# Nanobody substitutions against Peptidase M15A

Target, Peptidase M15A: MIQTKNFNPNTDKKLLCTCGHAECDKRSVNQETLDAIQRVRNDYGRPMNITSGGRCSNHPNEVHKSKPGDHQKCFAVDVAYKTTLERNKLMVLAGRHGATRVAFGKSFVHMAWTPTSDKSVPTWEY

Starting nanobody, numbered sequentially along the chain: ELQLVESGGGLVQAGGSLTVSCAASGFTFRKFLMGWSRQAPGKERELVAMISSNGLAVYADTVEGRFTISRDNAKNTLYLQMNSLKPEDTAMYYCVADSLSAVLRLDPNSQYWGQGTQVTVSG

The two are predicted to dock like this:
């Protein structure tokens, strides 16, 4: 995997699964997603605090799922935000750079590049 | 002058459905990021959903799968269809508008808010 200017799966632990399970494969975000979050980072113009990346099948948030989610498929990151301004900018930029799913929680934005099998997922146009 | 006027709130039983609307005027509607926020008694305002000028929607995890945001740029109207309503959805629902350029600049004065419409879910 080729690191980007701001993201290195070998040193940035949150890009990998951090569950600590003995059977954890420590899977990372894939190359397409790594390159996409770098494009988001370039336009965001500030550090992106990755709080979650790849998740193995033993991850506490994954063990109950009947099908792998975006993190288990290695297409997603969660990015922390402190303000509603940061949240909104991150969501807009994720969509501008081709995220197929964007969601948010109280303290993070979920952005994913999981392929869709057909039907256009509209990108954010501005 | 920019105005956002919500309507369609009311009392509904748990499991029911309701659509709230927002009539917008005084700005170029299609150029704005539109959304719904809500505030329950004693709680902070929280973002429920946003929709881009071309229809890309984002939802809070607490409402995803139950709520649908939409916009009609020809009528300058924003909608929130709420299905499978729960008592926890009881709140004042506010229409929110953000200019895209202000969002990208991280401008703290980027948001405009309506006066809200009350949704009350019993049961």
């Amino acid at each position: 995997m080729i690191q980007t200017k701001n993201f290195n799966p070998n040193t940035d632990k949150k890009l990998l699964c951090t569950c600590g399970h003995a059977e954890c494969d420590k899977r990372s975000v894939n190359q397409e997603t790594l390159d996409a979050i770098q494009r988001v980072r370039n336009d965001y113009g500030r550090p992106m605090n990755i709080t979650s990346g790849g998740r193995c099948s033993n991850h506490p948030n994954e063990v109950h799922k009947s099908k792998p989610g975006d993190h288990q498929k290695c297409f997603a990151v969660d990015v922390a935000y402190k303000t509603t301004l940061e949240r909104n900018k991150l969501m807009v930029l994720a969509g501008r750079h081709g995220a197929t799913r964007v969601a948010f929680g109280k303290s993070f934005v979920h952005m994913a590049w999981t392929p869709t099998s057909d039907k256009s997922v509209p990108t954010w146009e501005y | 002058e920019l105005q956002l006027v919500e309507s369609g709130g009311g009392l509904v039983q748990a499991g029911g459905s309701l659509t709230v609307s927002c009539a917008a005027s005084g700005f170029t509607f299609r150029k704005f990021l539109m959304g719904w926020s809500r505030q329950a008694p004693g709680k902070e305002r929280e973002l429920v959903a946003m929709i881009s000028s071309n229809g890309l929607a984002v939802y809070a995890d607490t409402v995803e799968g139950r709520f649908t945001i939409s916009r009609d740029n020809a009528k300058n109207t924003l909608y929130l269809q709420m299905n499978s309503l729960k008592p926890e959805d009881t709140a004042m629902y506010y229409c929110v508008a953000d200019s895209l350029s202000a969002v990208l600049r991280l401008d703290p004065n980027s948001q405009y808010w309506g006066q809200g419409t009350q949704v009350t879910v019993s049961g």

All structures and outcomes described here were predicted by computation, and none was tested experimentally.

## Trial 1: Pro108

Isoleucine in place of Pro108, in the binder's CDR3, was predicted to impair binding severely relative to the starting design, which remained the baseline. Proline had only grazed target Leu85, yet the variant could not be placed reliably on the target. So slight a contact did not explain the loss; the β-branched isoleucine may have disturbed the loop's shape.

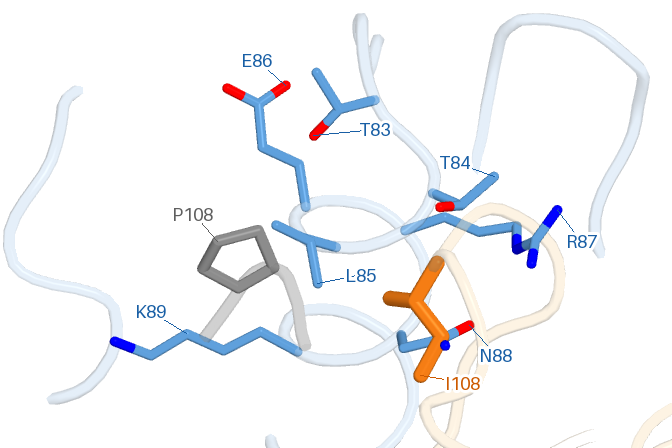
Isoleucine (orange) in place of Pro108 (gray), overlaid on the earlier pose, with target residues Thr83 to Lys89 in blue. Dashes in these pictures mark polar contacts in a single prediction; the text counts only contacts that most of the models share.

## Trial 2: Val103

The mutant with aspartate in place of Val103, also in CDR3, was classed as strongly affinity-reducing in the predictions. Valine had rested against target Asn88, whereas aspartate gave no dependable binding arrangement. Partly burying a charge there was probably costly, and valine was retained.

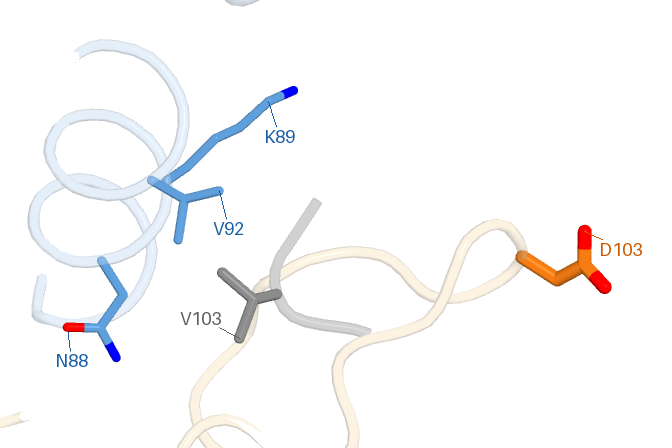
Aspartate in place of Val103, overlaid on the earlier pose beside target Asn88, Lys89 and Val92.

## Trial 3: Ser52

The variant with tyrosine in place of Ser52, set against the baseline, was a much weaker predicted binder. This CDR2 serine had lain against target Trp124, and with tyrosine no convincing complex emerged. The rigid ring may have been too large for the available space.

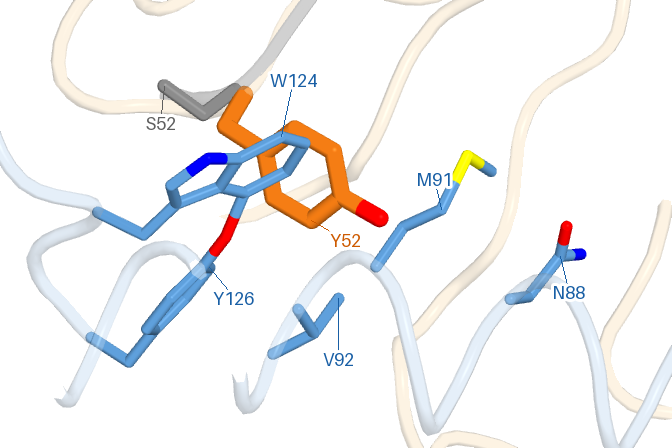
Tyrosine in place of Ser52, overlaid on the earlier pose near target Met91, Val92 and Trp124.

## Trial 4: Val58

With alanine in place of Val58 in CDR2, the nanobody was modelled as a far better binder than the baseline. Valine had touched target Met91, Val102, Phe104 and Trp124. Alanine kept only the Val102 and Phe104 contacts, while binder Glu64 gained a salt bridge to target Arg101. The smaller side chain plausibly let the binder settle more favorably against the target's strands. This variant became the baseline.

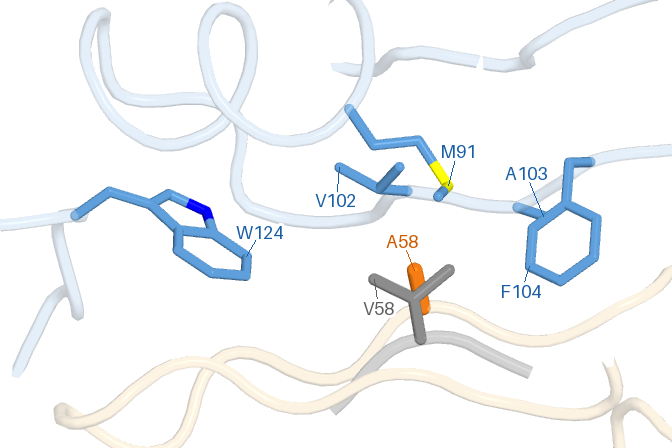
Alanine in place of Val58, with target Met91, Val102, Phe104 and Trp124.

## Trial 5: Leu33 and Leu104

Swapped into the baseline together, threonine in place of Leu33 and glutamate in place of Leu104 sharply impaired predicted binding. In CDR1, Leu33 had contacted target Val92 and Trp124. In CDR3, Leu104 had covered target Val92 and Leu93 and hydrogen-bonded through its backbone to target Lys89. Neither replacement held a lasting contact. Polar side chains seemed ill suited to this nonpolar patch, though their separate effects were unknown, and both were dropped.

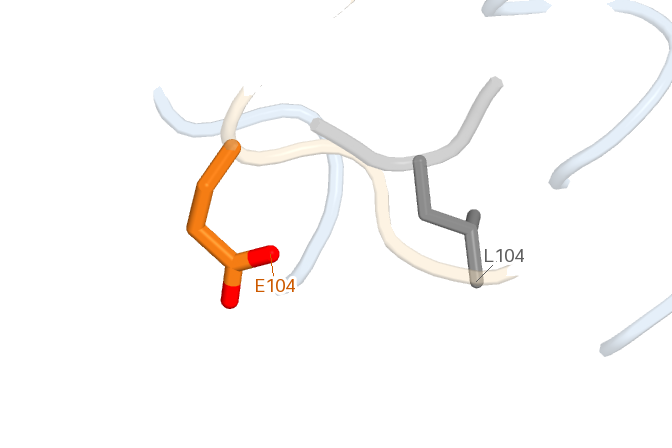
Glutamate in place of Leu104, with the earlier binder overlaid on the variant's pose.

## Trial 6: Leu33

Methionine in place of Leu33 was classed as neutral for predicted affinity. It preserved the contact with target Val92 and lost the one with Trp124, suggesting that this position did not need to reach the tryptophan. The baseline kept leucine.

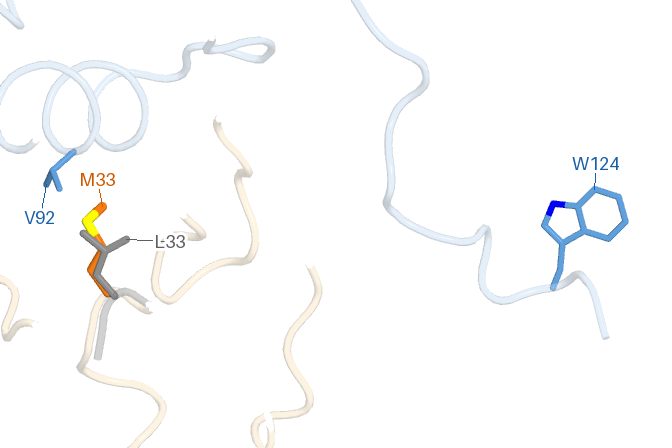
Methionine in place of Leu33, with target Val92 and Trp124.

## Trial 7: Met34 and Asp98

Set against the baseline, the variant with isoleucine in place of Met34 and phenylalanine in place of Asp98 was a stronger predicted binder. Position 34, in CDR1, made no persistent target contact in either form. In CDR3, aspartate had only brushed target Asn88, whereas phenylalanine packed against it, and binder Val103 gained a contact with target Lys89. Exchanging a charge for a broad nonpolar ring may have improved the loop's fit, but an indirect contribution from Ile34 could not be excluded. Both substitutions were carried forward.

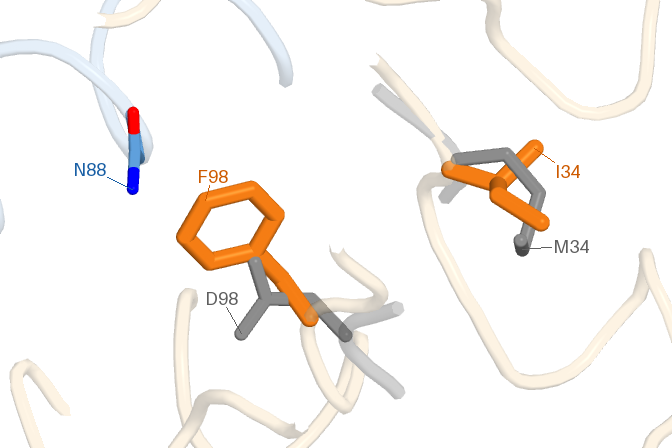
Phenylalanine in place of Asp98 and isoleucine in place of Met34, with target Asn88.

## Trial 8: Leu56

With phenylalanine in place of Leu56 in CDR2, the design was expected to bind about as well as the baseline. Leucine had leaned on target Thr100, and the ring also reached Arg101, Val102, Pro122 and Trp124. Binder Leu33 and Leu104 picked up target Trp124 and Tyr126, respectively, but binder Ala58 lost target Phe104. The wider footprint brought no clear benefit, so leucine stayed.

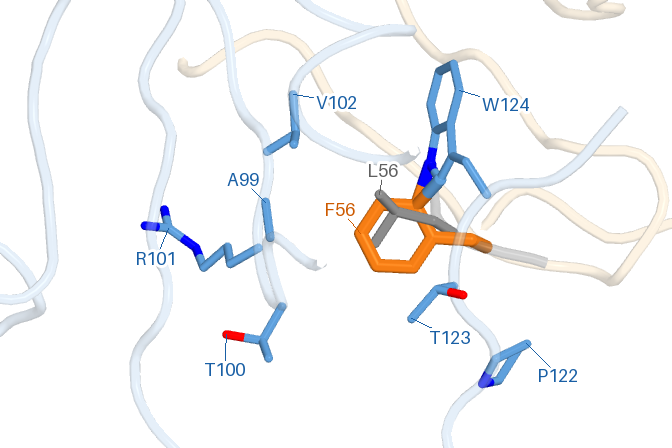
Phenylalanine in place of Leu56, with target Thr100, Arg101, Val102, Pro122 and Trp124.

## Trial 9: Leu104 and Leu106

Introducing tyrosine in place of Leu104 and alanine in place of Leu106 greatly weakened computed binding. Tyrosine kept the backbone hydrogen bond to target Lys89 and the contact with Leu93, added packing against Val92 and Arg96, and hydrogen-bonded to Arg96. Binder Leu33 also gained target Asn88. However, Leu106 had nestled against target Arg46, Leu85 and Lys89, and alanine scarcely reached Leu85. That lost CDR3 packing was a likely cause, although neither substitution was tried alone. Both leucines were retained.

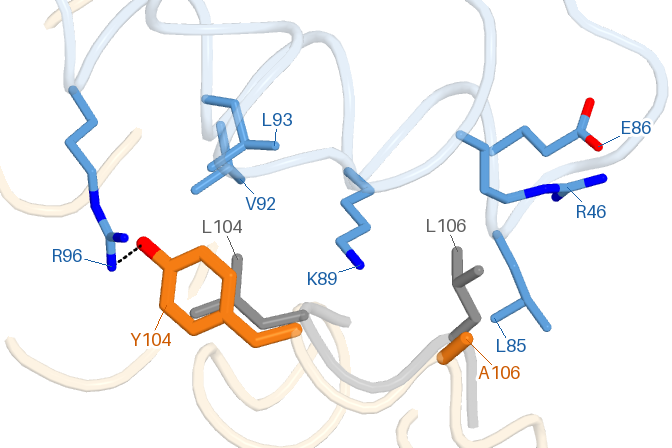
Tyrosine in place of Leu104 and alanine in place of Leu106, with target Arg46, Leu85, Lys89, Leu93 and Arg96.

## Trial 10: Gly55

The predictions classed arginine in place of Gly55 as affinity-neutral. This CDR2 glycine had only skimmed target Glu125. Arginine lay against target Trp124 instead of pairing with the glutamate, and that contact apparently added little. It was not adopted.

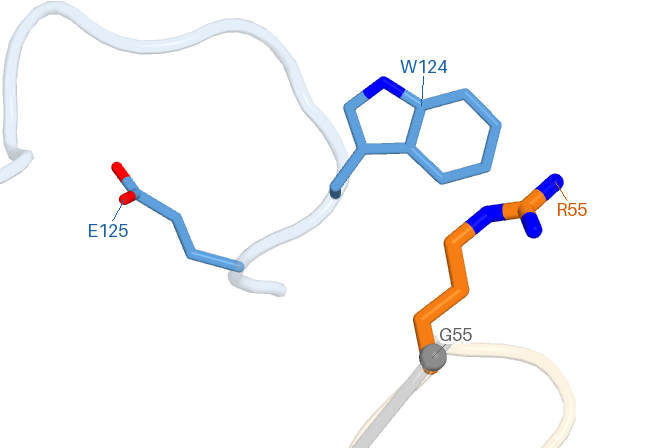
Arginine in place of Gly55, with target Trp124 and Glu125.

## Trial 11: Ser52

Compared with the baseline, the variant with leucine in place of Ser52 was predicted to be a stronger binder. By this stage serine had no stable target contact, whereas leucine packed against target Met91, Val92 and Val102. The binder also shifted: its Asn54 now touched target Gly95 and hydrogen-bonded to that residue's backbone, and its Leu56 reached target Arg101.

Leucine appeared to fill a hydrophobic space between helix and strand. Tyrosine may have overfilled it, though that substitution was made in an earlier baseline. Leu52 was carried forward.

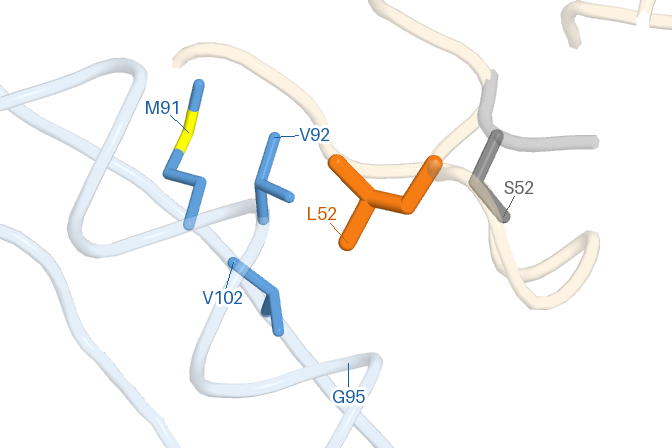
Leucine in place of Ser52, with target Met91, Val92, Gly95 and Val102.

## Trial 12: Val103

With leucine in place of Val103, the nanobody was modelled as roughly as good a binder as the baseline. Both side chains sat against target Asn88 and Lys89, so valine seemed large enough already and was kept.

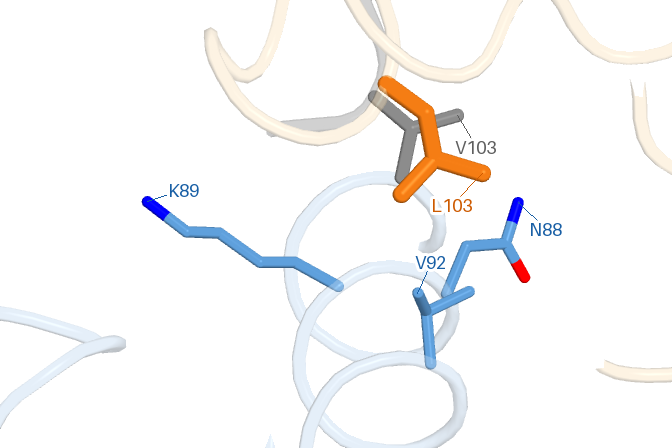
Leucine in place of Val103, with target Asn88, Lys89 and Val92.

## Trial 13: Leu33

Swapped into the baseline, valine in place of Leu33 left predicted binding essentially unaltered. Leucine now made only glancing contact with target Val92, and valine packed against it more fully. As with methionine, one nonpolar side chain apparently served as well as another, and the baseline stood.

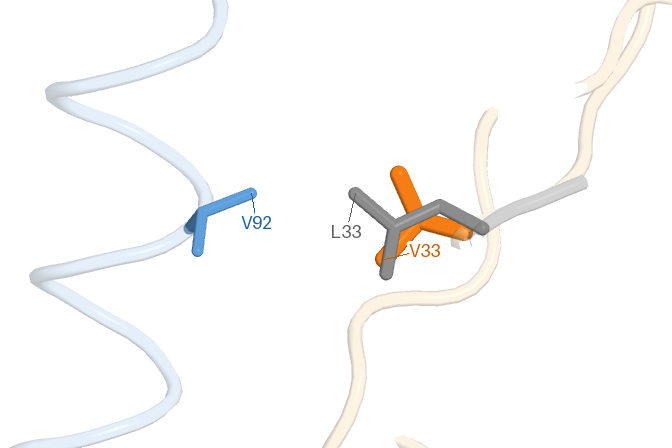
Valine in place of Leu33, with target Val92.

## Trial 14: Ser53

Alanine in place of Ser53, in CDR2, was computed to be affinity-neutral. Serine had hydrogen-bonded to the backbone of target Glu125 in the starting design, but now merely grazed target Val92. Alanine made no consistent contact, suggesting that the hydroxyl had become dispensable. The substitution was not kept.

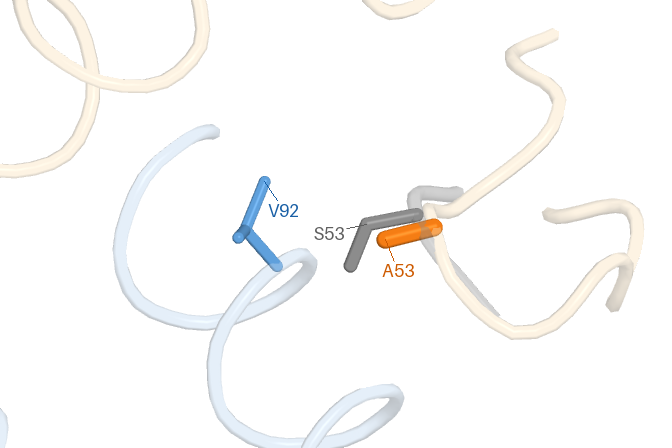
Alanine in place of Ser53, with target Val92.

## Trial 15: Leu33 and Pro108

The variant with isoleucine in place of Leu33 and leucine in place of Pro108 was predicted to be about equivalent to the baseline. Ile33 firmed up the marginal contact with target Val92, and Leu108 rested on target Leu85, as proline by then did. Proline thus appeared not to be essential. The contrast with isoleucine at 108 could have reflected side-chain branching or the other sequence differences. Neither substitution was adopted.

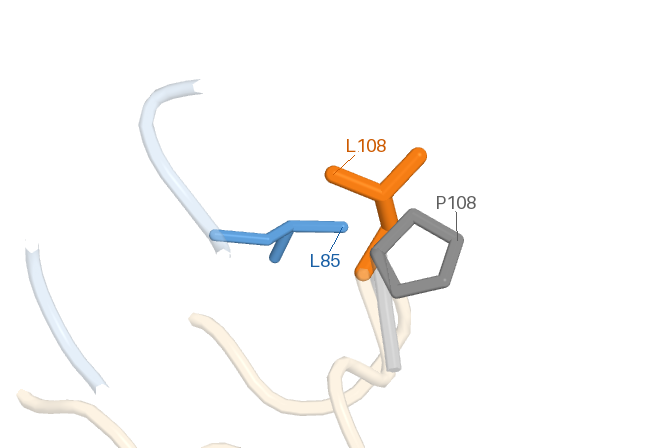
Leucine in place of Pro108, with target Leu85.

## Best design and target preferences

The best design came from trial 11. It carried Ile34, Leu52, Ala58 and Phe98, had a confidently modelled interface, and was predicted to bind far better than the start.

Final sequence: ELQLVESGGGLVQAGGSLTVSCAASGFTFRKFLIGWSRQAPGKERELVAMILSNGLAAYADTVEGRFTISRDNAKNTLYLQMNSLKPEDTAMYYCVAFSLSAVLRLDPNSQYWGQGTQVTVSG

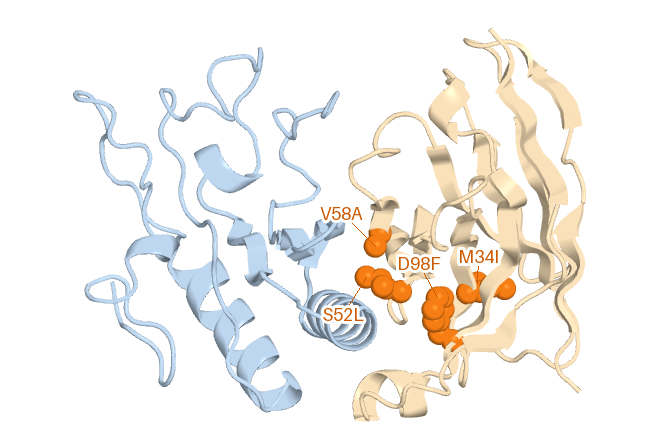
The whole final complex, with the target pale blue, the binder pale orange and side chains that differ from the start as orange spheres.

The predictions favored a largely nonpolar binder surface spanning the target's helix and neighboring strands. Along the helix, from target Leu85 to Leu93, they favored valine or leucine at binder position 103 and leucines at 104 and 106. In CDR2, they preferred leucine at 52, against target Met91, Val92 and Val102, and a small alanine at 58. Binder Leu47, Met50, Leu56 and Ala60 supplied further packing.

Polar contacts completed the modelled interface. Binder Tyr59 and Asp61 paired backbone to backbone with target Phe104, binder Asn54 and Leu104 hydrogen-bonded to target Gly95 and Lys89, respectively, and binder Glu64 formed a salt bridge with target Arg101.

Within the binder, the predictions disfavored aspartate at 103, tyrosine at 52, isoleucine at 108, and the pairs Thr33 with Glu104 and Tyr104 with Ala106. Position 33 tolerated several nonpolar side chains, while extra bulk at 55, 56 or 103 offered no predicted advantage.